Interviewer: The target is translation initiation factor 6: MPIDTVDIFGSDQAGIHLASVGNVLFHPPELPEPTVEILETCLELELHPITIGGSSLVGALVCGNSRGIAVADIANESDIDQLTAYGDVVVMEGGVNTAGNLLVVNEQGAVASPSIPHEGLEILAEVLAVDVVSTTVAGQDVVGSLAVANDQGVLLHPDVTPDEAMLIEEVLGVPPMVGTVSFGSPYVGAGVCASNKGAISGTQTTGPELNRIEDALGFL

The starting minibinder is: NNEVDENGLTPEERKRKKRKIKILLNMLMGAFDRIEEALMFIRKYLKEGKPENIEKIIEQVKVIIKYSKRAPENIKEILELLKQLS

In silico complex, binder last:
């Protein structure tokens, strides 16, 4: 089944805890075995348990693609060493550091928060090996919390503007749809973790919401 | 190819307008999905009959109101774009 639900540490915010990067899922350690089985079966990614600076909010702190990885500046040396096994690593600097909340990345492109300075966008484009374009989603800067993408589609906050959605389609090379997660939450990036094979969201997510997620991410 | 059609649009302008129509249709589908789900939950909460469900019903009615106001604006924009392409 390409869609499933699980709560991570009692939280329905799967996307905050889980980072799908290329063929790897970065996830917090000490998940119950049944949870690990759900993640492995649904996402079909290599699982890599990790904390970032001791934090279990891995999805908010890490993002990337098969070429490169952006990580929050709270990452310690051991965290960075582990990440370099899977691609080039850039550490986000300054007041802009929660890479997963600030970026939406696939193998075709990346959409970045306007809060990331131009110099940061150039470095990200080098590391991720794709064009990086800044925009808001629904007028908000934390674009990674408001969108979730794979290489087949992107699901966006329902208050996204048509112009934002057009730019995102152009940059990521995939069609956009809108939807919610966890019984009406518009923060689909915070609520959903996706691969090209499946998606995970919290147990509060309704049947109609799950169907929209499947449709948007190319599983139907 | 910068040649314009009978409406004064280049091929790129036509492509961009068609993309916008597709996006607006997807947004409209999302709005109707939200309205349909809200109606289903209202019916469920009414059938359960619990006093605490009234606040949940009100929340779902607010969702219906929001998307019922948004949908006609998206439909109008779709129609205007289609007229520009015809």
């Amino acid at each position: 089944m390409p869609i499933d639900t699980v709560d991570i540490f009692g939280s329905d915010q799967a996307g905050i805890h889980l980072a799908s990067v290329g063929n790897v899922l970065f996830h917090p350690p000490e998940l119950p075995e049944p949870t690990v089985e759900i993640l492995e079966t649904c996402l079909e990614l290599e699982l890599h348990p990790i904390t970032i600076g001791g934090s279990s909010l891995v999805g908010a702190l890490v993002c990337g693609n098969s070429r490169g990885i952006a990580v929050a500046d709270i990452a310690n040396e051991s965290d960075i060493d582990q990440l370099t096994a899977y691609g080039d690593v850039v550490v986000m600097e300054g007041g802009v550091n929660t890479a997963g909340n600030l970026l939406v990345v696939n193998e075709q492109g990346a959409v970045a928060s306007p809060s990331i300075p131009h110099e940061g966008l150039e470095i990200l484009a080098e590391v991720l090996a794709v064009d990086v374009v800044s925009t808001t989603v629904a007028g908000q800067d934390v674009v990674g919390s408001l969108a979730v993408a794979n290489d087949q589609g992107v699901l966006l906050h329902p208050d996204v503007t048509p112009d934002e959605a057009m730019l995102i389609e152009e940059v990521l090379g995939v069609p956009p749809m809108v939807g919610t997660v966890s019984f009406g939450s518009p923060y689909v990036g915070a609520g959903v973790c996706a691969s090209n094979k499946g998606a995970i969201s919290g147990t509060q997510t309704t049947g109609p919401e799950l169907n929209r997620i499947e449709d948007a991410l190319g599983f139907l | 190819n910068n040649e314009v059609d009978e409406n004064g649009l280049t091929p790129e302008e036509r492509k961009r307008k068609k993309r916008k129509i597709k996006i607006l249709l997807n947004m409209l589908m999302g709005a109707f999905d939200r309205i349909e789900e809200a109606l289903m939950f209202i019916r469920k909460y009414l059938k359960e009959g619990k006093p605490e469900n009234i606040e949940k019903i009100i929340e779902q009615v607010k969702v219906i109101i929001k998307y019922s106001k948004r949908a006609p604006e998206n439909i109008k924009e779709i129609l205007e774009l289609l007229k520009q392409l015809s």

Designer: All structures and binding effects here are computed predictions, not laboratory measurements.

Interviewer: Does the binder mutant I23S retain less affinity than the starting design, our reference?

Designer: Yes, far less is predicted. I23, on the binder's first helix, rests against target A165, M166 and P176. With serine, no reliable binding arrangement emerges, probably because a small polar side chain cannot cover that nonpolar patch.

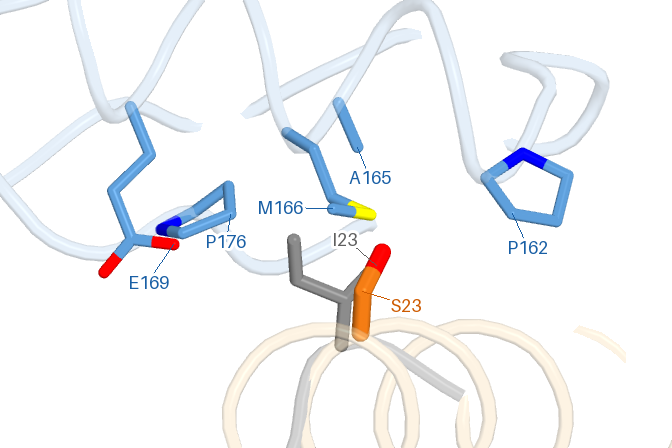
I23S near target A165, M166 and P176, with the old side chain gray, the new one orange and target residues blue. In every panel, a dashed line is a polar contact in that particular model; a bond that most other predictions lack is treated as absent in the text.

Interviewer: If I23M/R70M went into the binder, would the complex be more or less stable?

Designer: Much less stable in the prediction, with no convincing placement. Methionine replaces a branched side chain at 23 with a flexible one. On the second helix, the binder gives up R70, which salt-bridges target D159 and hydrogen-bonds to the backbone of target P158. Either swap could be responsible.

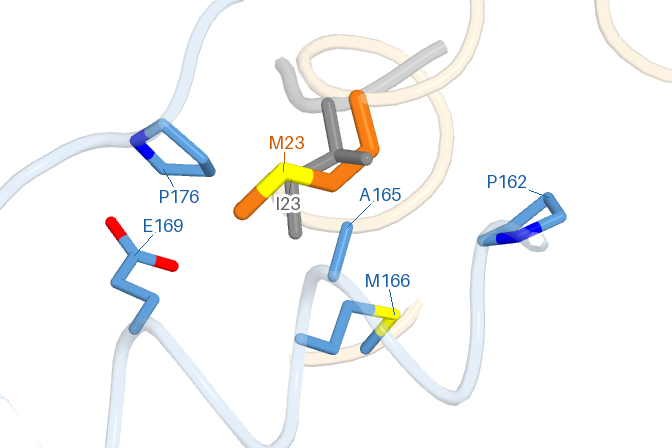
I23M near target A165, M166 and P176.

Interviewer: Can E3P out-bind the reference?

Designer: No, it is predicted to tie. This binder loop position has no lasting contact with the target as glutamate or proline. A tie leaves the reference unchanged.

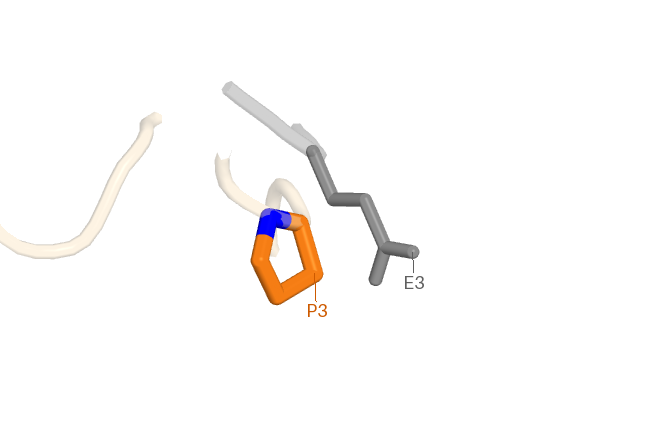
E3P, with no target residue close enough to draw.

Interviewer: Does K66H bind less or more avidly?

Designer: About equally avidly, as modelled. The lysine's salt bridge to target D159 becomes a hydrogen bond from histidine, and binder R70 loses its bond to the target's P158 backbone. A polar partner for D159 may be enough here.

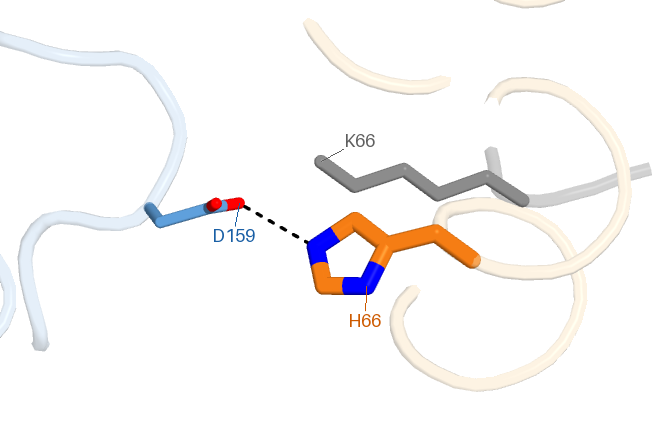
K66H beside target D159.

Interviewer: Were the binder to carry Y45W, how would it fare?

Designer: It is expected to be on par with the reference. Both aromatic side chains lie against target F183, so the larger ring seems to add little. Binder R34 also loses contact with target T180.

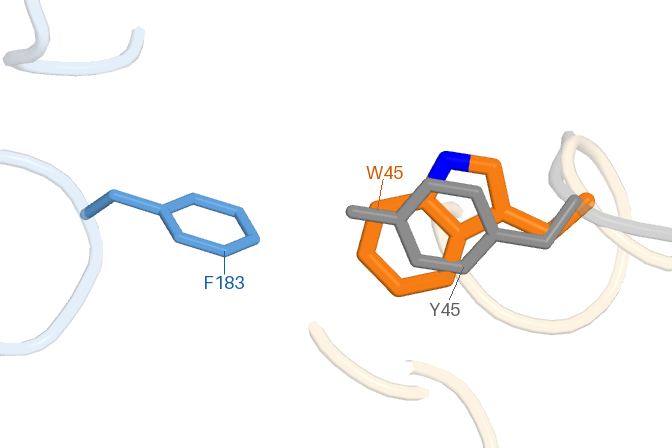
Y45W beside target F183.

Interviewer: Is it true that R19Q would leave binding unaffected?

Designer: Yes, predicted binding is essentially unaffected. Glutamine keeps the arginine's packing and backbone hydrogen bond with target M166, and replaces the salt bridge to target E169 with a hydrogen bond and packing. Binder R16 gains a salt bridge to target E170, which may compensate.

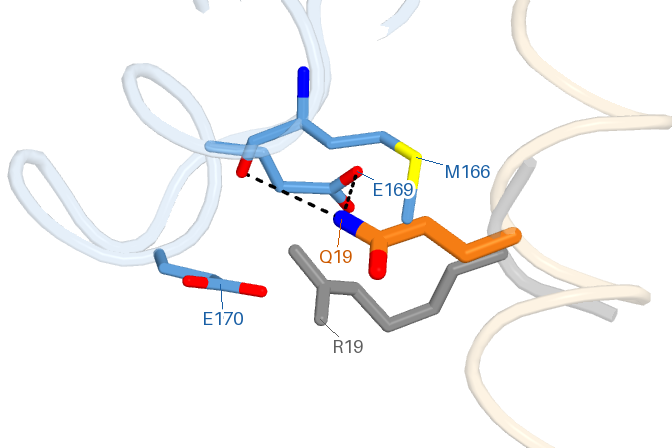
R19Q near target M166, E169 and E170.

Interviewer: Does R16V/E37Y retain less affinity than the reference?

Designer: No, its computed affinity is about the same. Valine only grazes target M166, where arginine packed. Tyrosine keeps the hydrogen bond to target T206, removes a negative charge near target E209, and lies against E209 and F183. Binder R70 loses its backbone bond to target P158. Gains and losses may cancel.

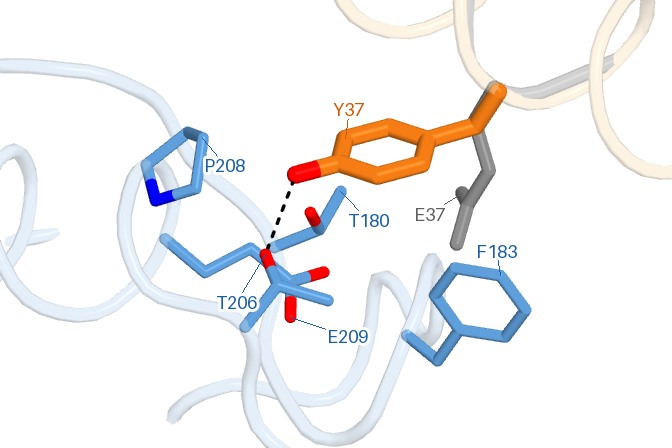
E37Y near target F183, T206 and E209, with the old binder laid onto the new pose.

Interviewer: With N26D/F41Y, would the complex be more or less stable?

Designer: More stable, by prediction, and this mutant becomes the reference. Binder N26 hydrogen-bonds to the target backbone at P176. Aspartate bonds at V178 instead, lies against target M177 and forms a salt bridge with target R212. Tyrosine at 41 keeps the contact with target F183 but loses T206. The new charge pair is a plausible cause, though neither swap is tested alone.

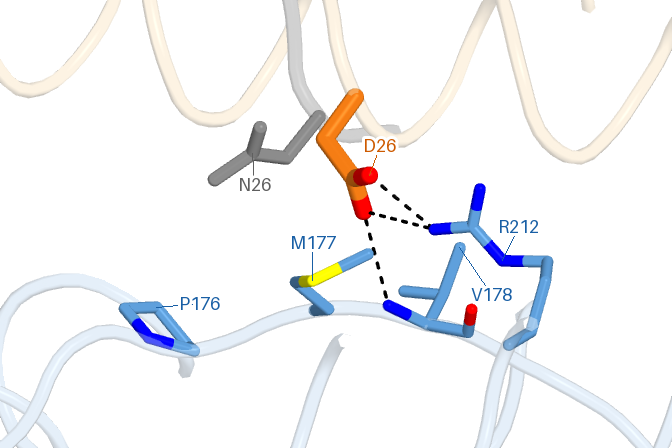
N26D near target P176, M177, V178 and R212.

Interviewer: Can R19N/E37K out-bind this new reference?

Designer: No, it is predicted to fall far short. Binder R19 now touches target M166 and salt-bridges E169 and E170, whereas the shorter asparagine only hydrogen-bonds to E169. Lysine at 37 trades target T206 and P208 for a hydrogen bond to T180 and a salt bridge to E209. Binder Y67 gains a bond to target D159, but binder D33 loses its salt bridge to target R212. The losses apparently outweigh the attractive new pairings.

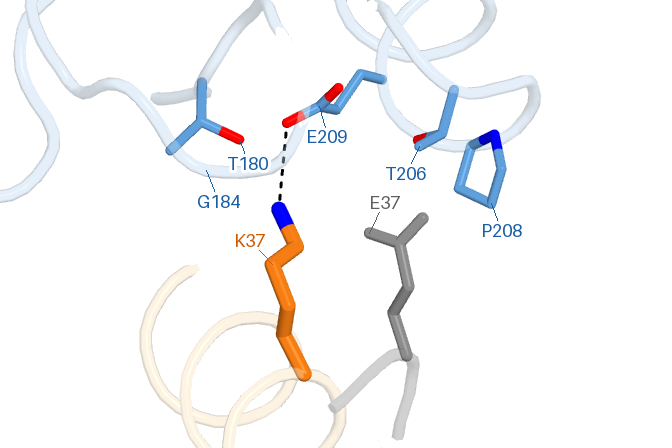
E37K near target T180, T206, P208 and E209.

Interviewer: Does M27V/R70N bind less or more avidly?

Designer: Far less avidly, as modelled, and its position on the target becomes uncertain. Valine may be too short to reach target P162 as methionine does, and asparagine cannot reproduce the arginine's salt bridge to target D159. Their effects cannot be separated.

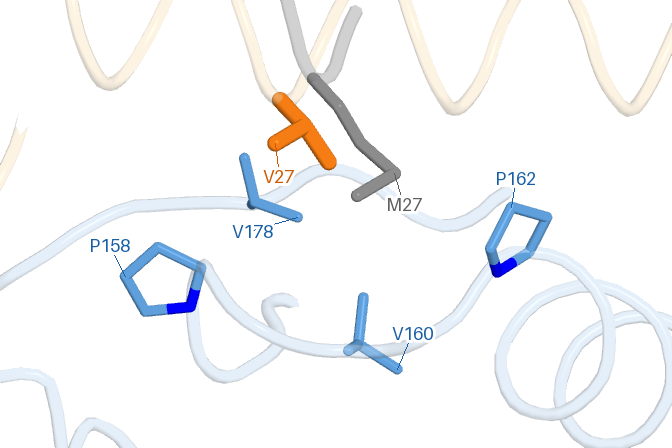
M27V near target V160, P162 and V178.

Interviewer: How would the binder fare with K66L?

Designer: Worse than the reference, the prediction says. Leucine rests against target P158 and P186 but gives up the salt bridge to D159. Other contacts shift too: binder R34 gains a salt bridge to target E209, while binder D33 loses its own to target R212. Since histidine is tolerated in the starting design, the missing polar bond to D159 may be what matters.

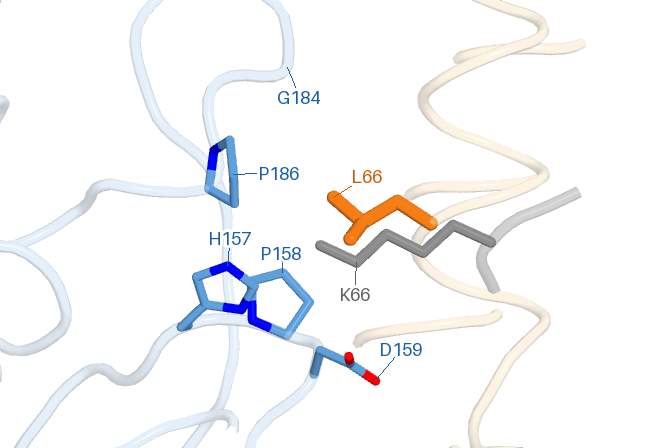
K66L near target P158, D159 and P186, with the old binder laid onto the new pose.

Interviewer: Would R19I/E37T leave binding unaffected?

Designer: No, predicted binding drops. Isoleucine just brushes target E169, losing the arginine's salt bridges and its contact with target M166. Threonine has no stable contact where glutamate reached target T206 and P208. The salt bridge from binder D33 to target R212 also goes. Both side chains may be too short, but either could dominate.

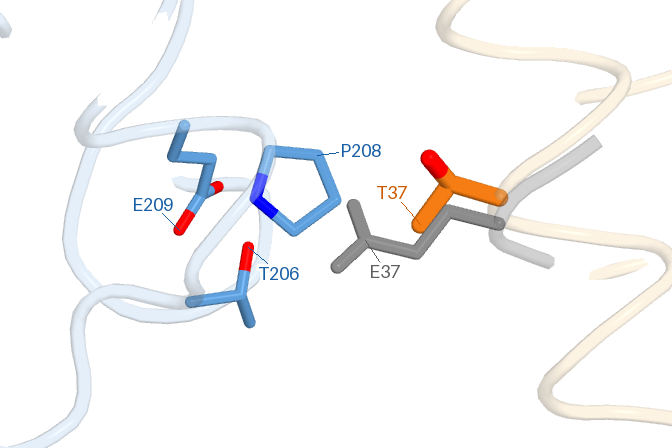
E37T near target T206, P208 and E209.

Interviewer: Does G30F retain less affinity than the reference?

Designer: No, it is predicted to hold much more, and it becomes the reference. Glycine hardly reaches target R212, while phenylalanine settles against target P158, V178, G179 and R212. The ring probably fills an empty space and buries nonpolar surface, and replacing glycine may also steady the helix. The gain comes despite lost contacts from binder R16, R34 and E37 to target M166, T180 and T206, respectively.

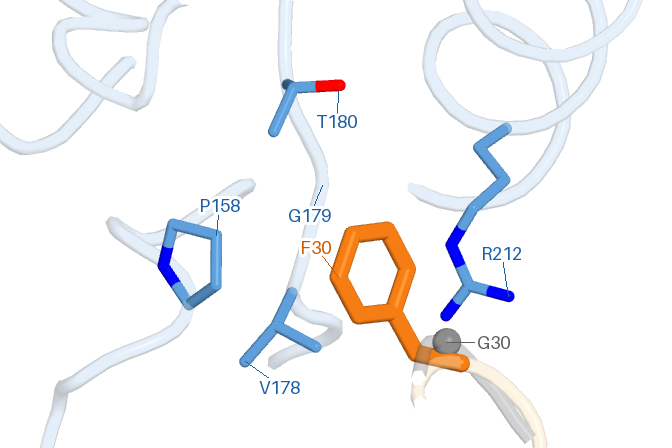
G30F near target P158, V178, G179 and R212.

Interviewer: If R19V/F30Q went in, would the complex be more or less stable?

Designer: Less stable, as computed. Glutamine still meets target V178, G179 and R212, but misses P158 and puts a polar group where the ring sat. Valine only skims target M166 and E169, without the arginine's hydrogen bond or salt bridge. Binder M27 also comes away from target V160 and P162. Both swaps may contribute.

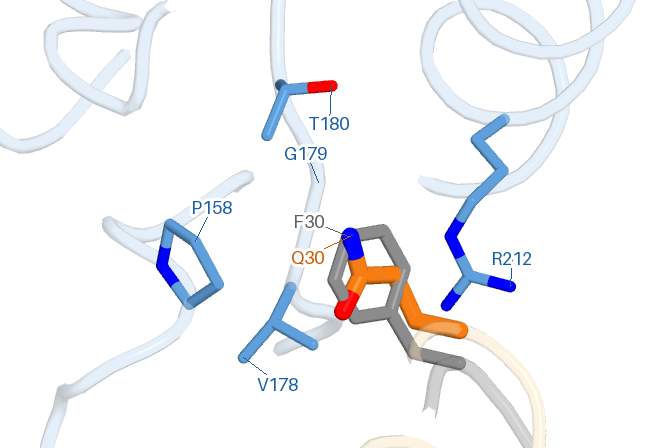
F30Q near target P158, V178, G179 and R212.

Interviewer: Can I23Q out-bind the reference?

Designer: No, it is expected to fall short. Glutamine keeps target A165 and P176 but loses M166, and binder M27 loses target V160. Together with the serine and methionine mutants, this suggests that the patch prefers a branched, nonpolar side chain.

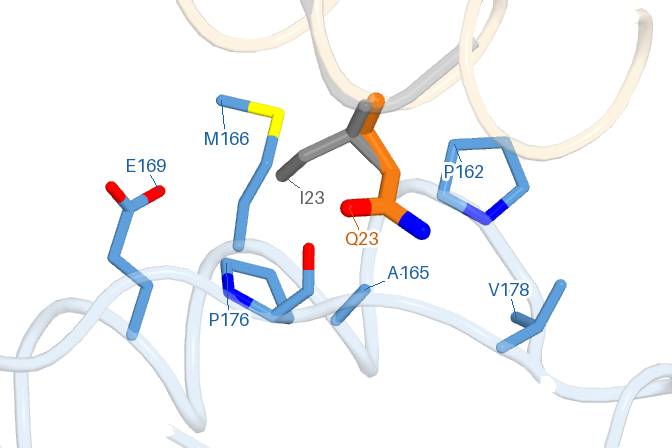
I23Q near target A165, M166 and P176.

Interviewer: Does K20E bind less or more avidly?

Designer: Less avidly, by prediction. Lysine salt-bridges target D163 and lies along P162 and M166. Glutamate keeps the M166 contact but sets a negative charge beside D163, probably turning attraction into repulsion. Binder M27 again loses target V160 and P162.

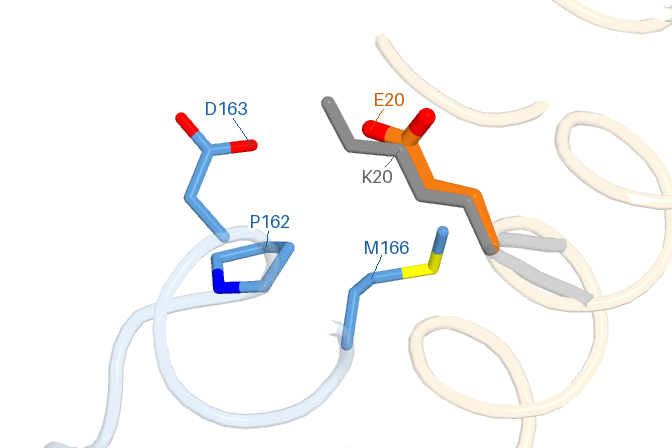
K20E near target P162, D163 and M166.

Interviewer: Were the binder to carry F30I/Q60E, how would it fare?

Designer: It is predicted to do far worse than the reference. Of the ring's contacts, isoleucine keeps only target V178, while position 60 scarcely meets target F183 before or after. Binder R19 and M27 also lose packing against target M166 and V160, respectively. Losing the ring looks the likelier cause, although the added charge at 60 cannot be excluded.

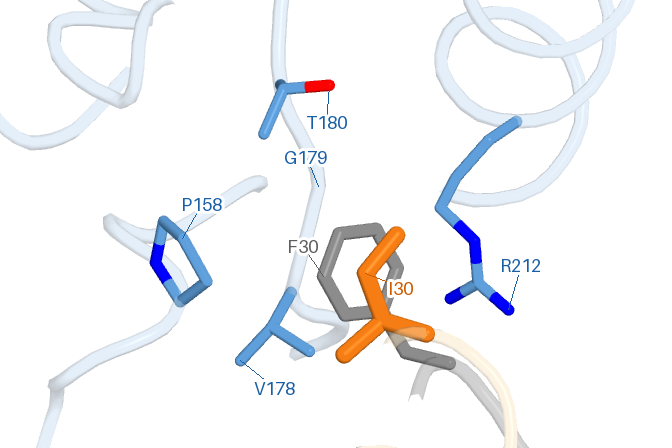
F30I near target P158, V178, G179 and R212.

Interviewer: Which design is best overall?

Designer: The one carrying N26D/G30F/F41Y, predicted to bind far better than the start, with a confidently modelled interface. Its sequence is: NNEVDENGLTPEERKRKKRKIKILLDMLMFAFDRIEEALMYIRKYLKEGKPENIEKIIEQVKVIIKYSKRAPENIKEILELLKQLS

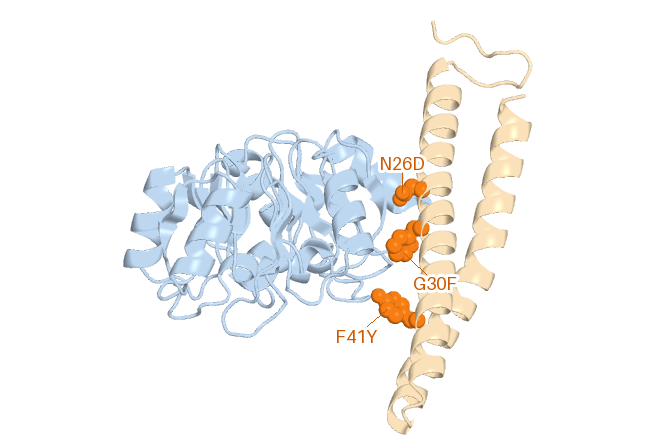
The whole final complex, with the target pale blue, the binder pale orange and the side chains changed by N26D/G30F/F41Y as orange spheres.

Interviewer: What does this target want from a binder?

Designer: The predictions favor a nonpolar core along the binder's first helix. That means an aromatic ring at 30 against target P158, V178, G179 and R212, and isoleucine at 23 against target A165, M166 and P176. Binder L24 and M27 cover target P162, and an aromatic residue at 41 meets target F183.

Around that core, they favor complementary charges: binder K20 with target D163, binder D26 with target R212, and binder R70 with target D159, though the evidence for D26 and R70 comes only from paired swaps. Binder positions 19 and 66 seem to need polar side chains that reach target E169 and D159, but not necessarily charged ones.

They disfavor polar residues at 23, an acid at 20 and leucine at 66. Paired swaps also caution against giving up the ring at 30 or using a short side chain at 19. Enlarging the ring at 45 or putting proline at 3 brings no predicted benefit.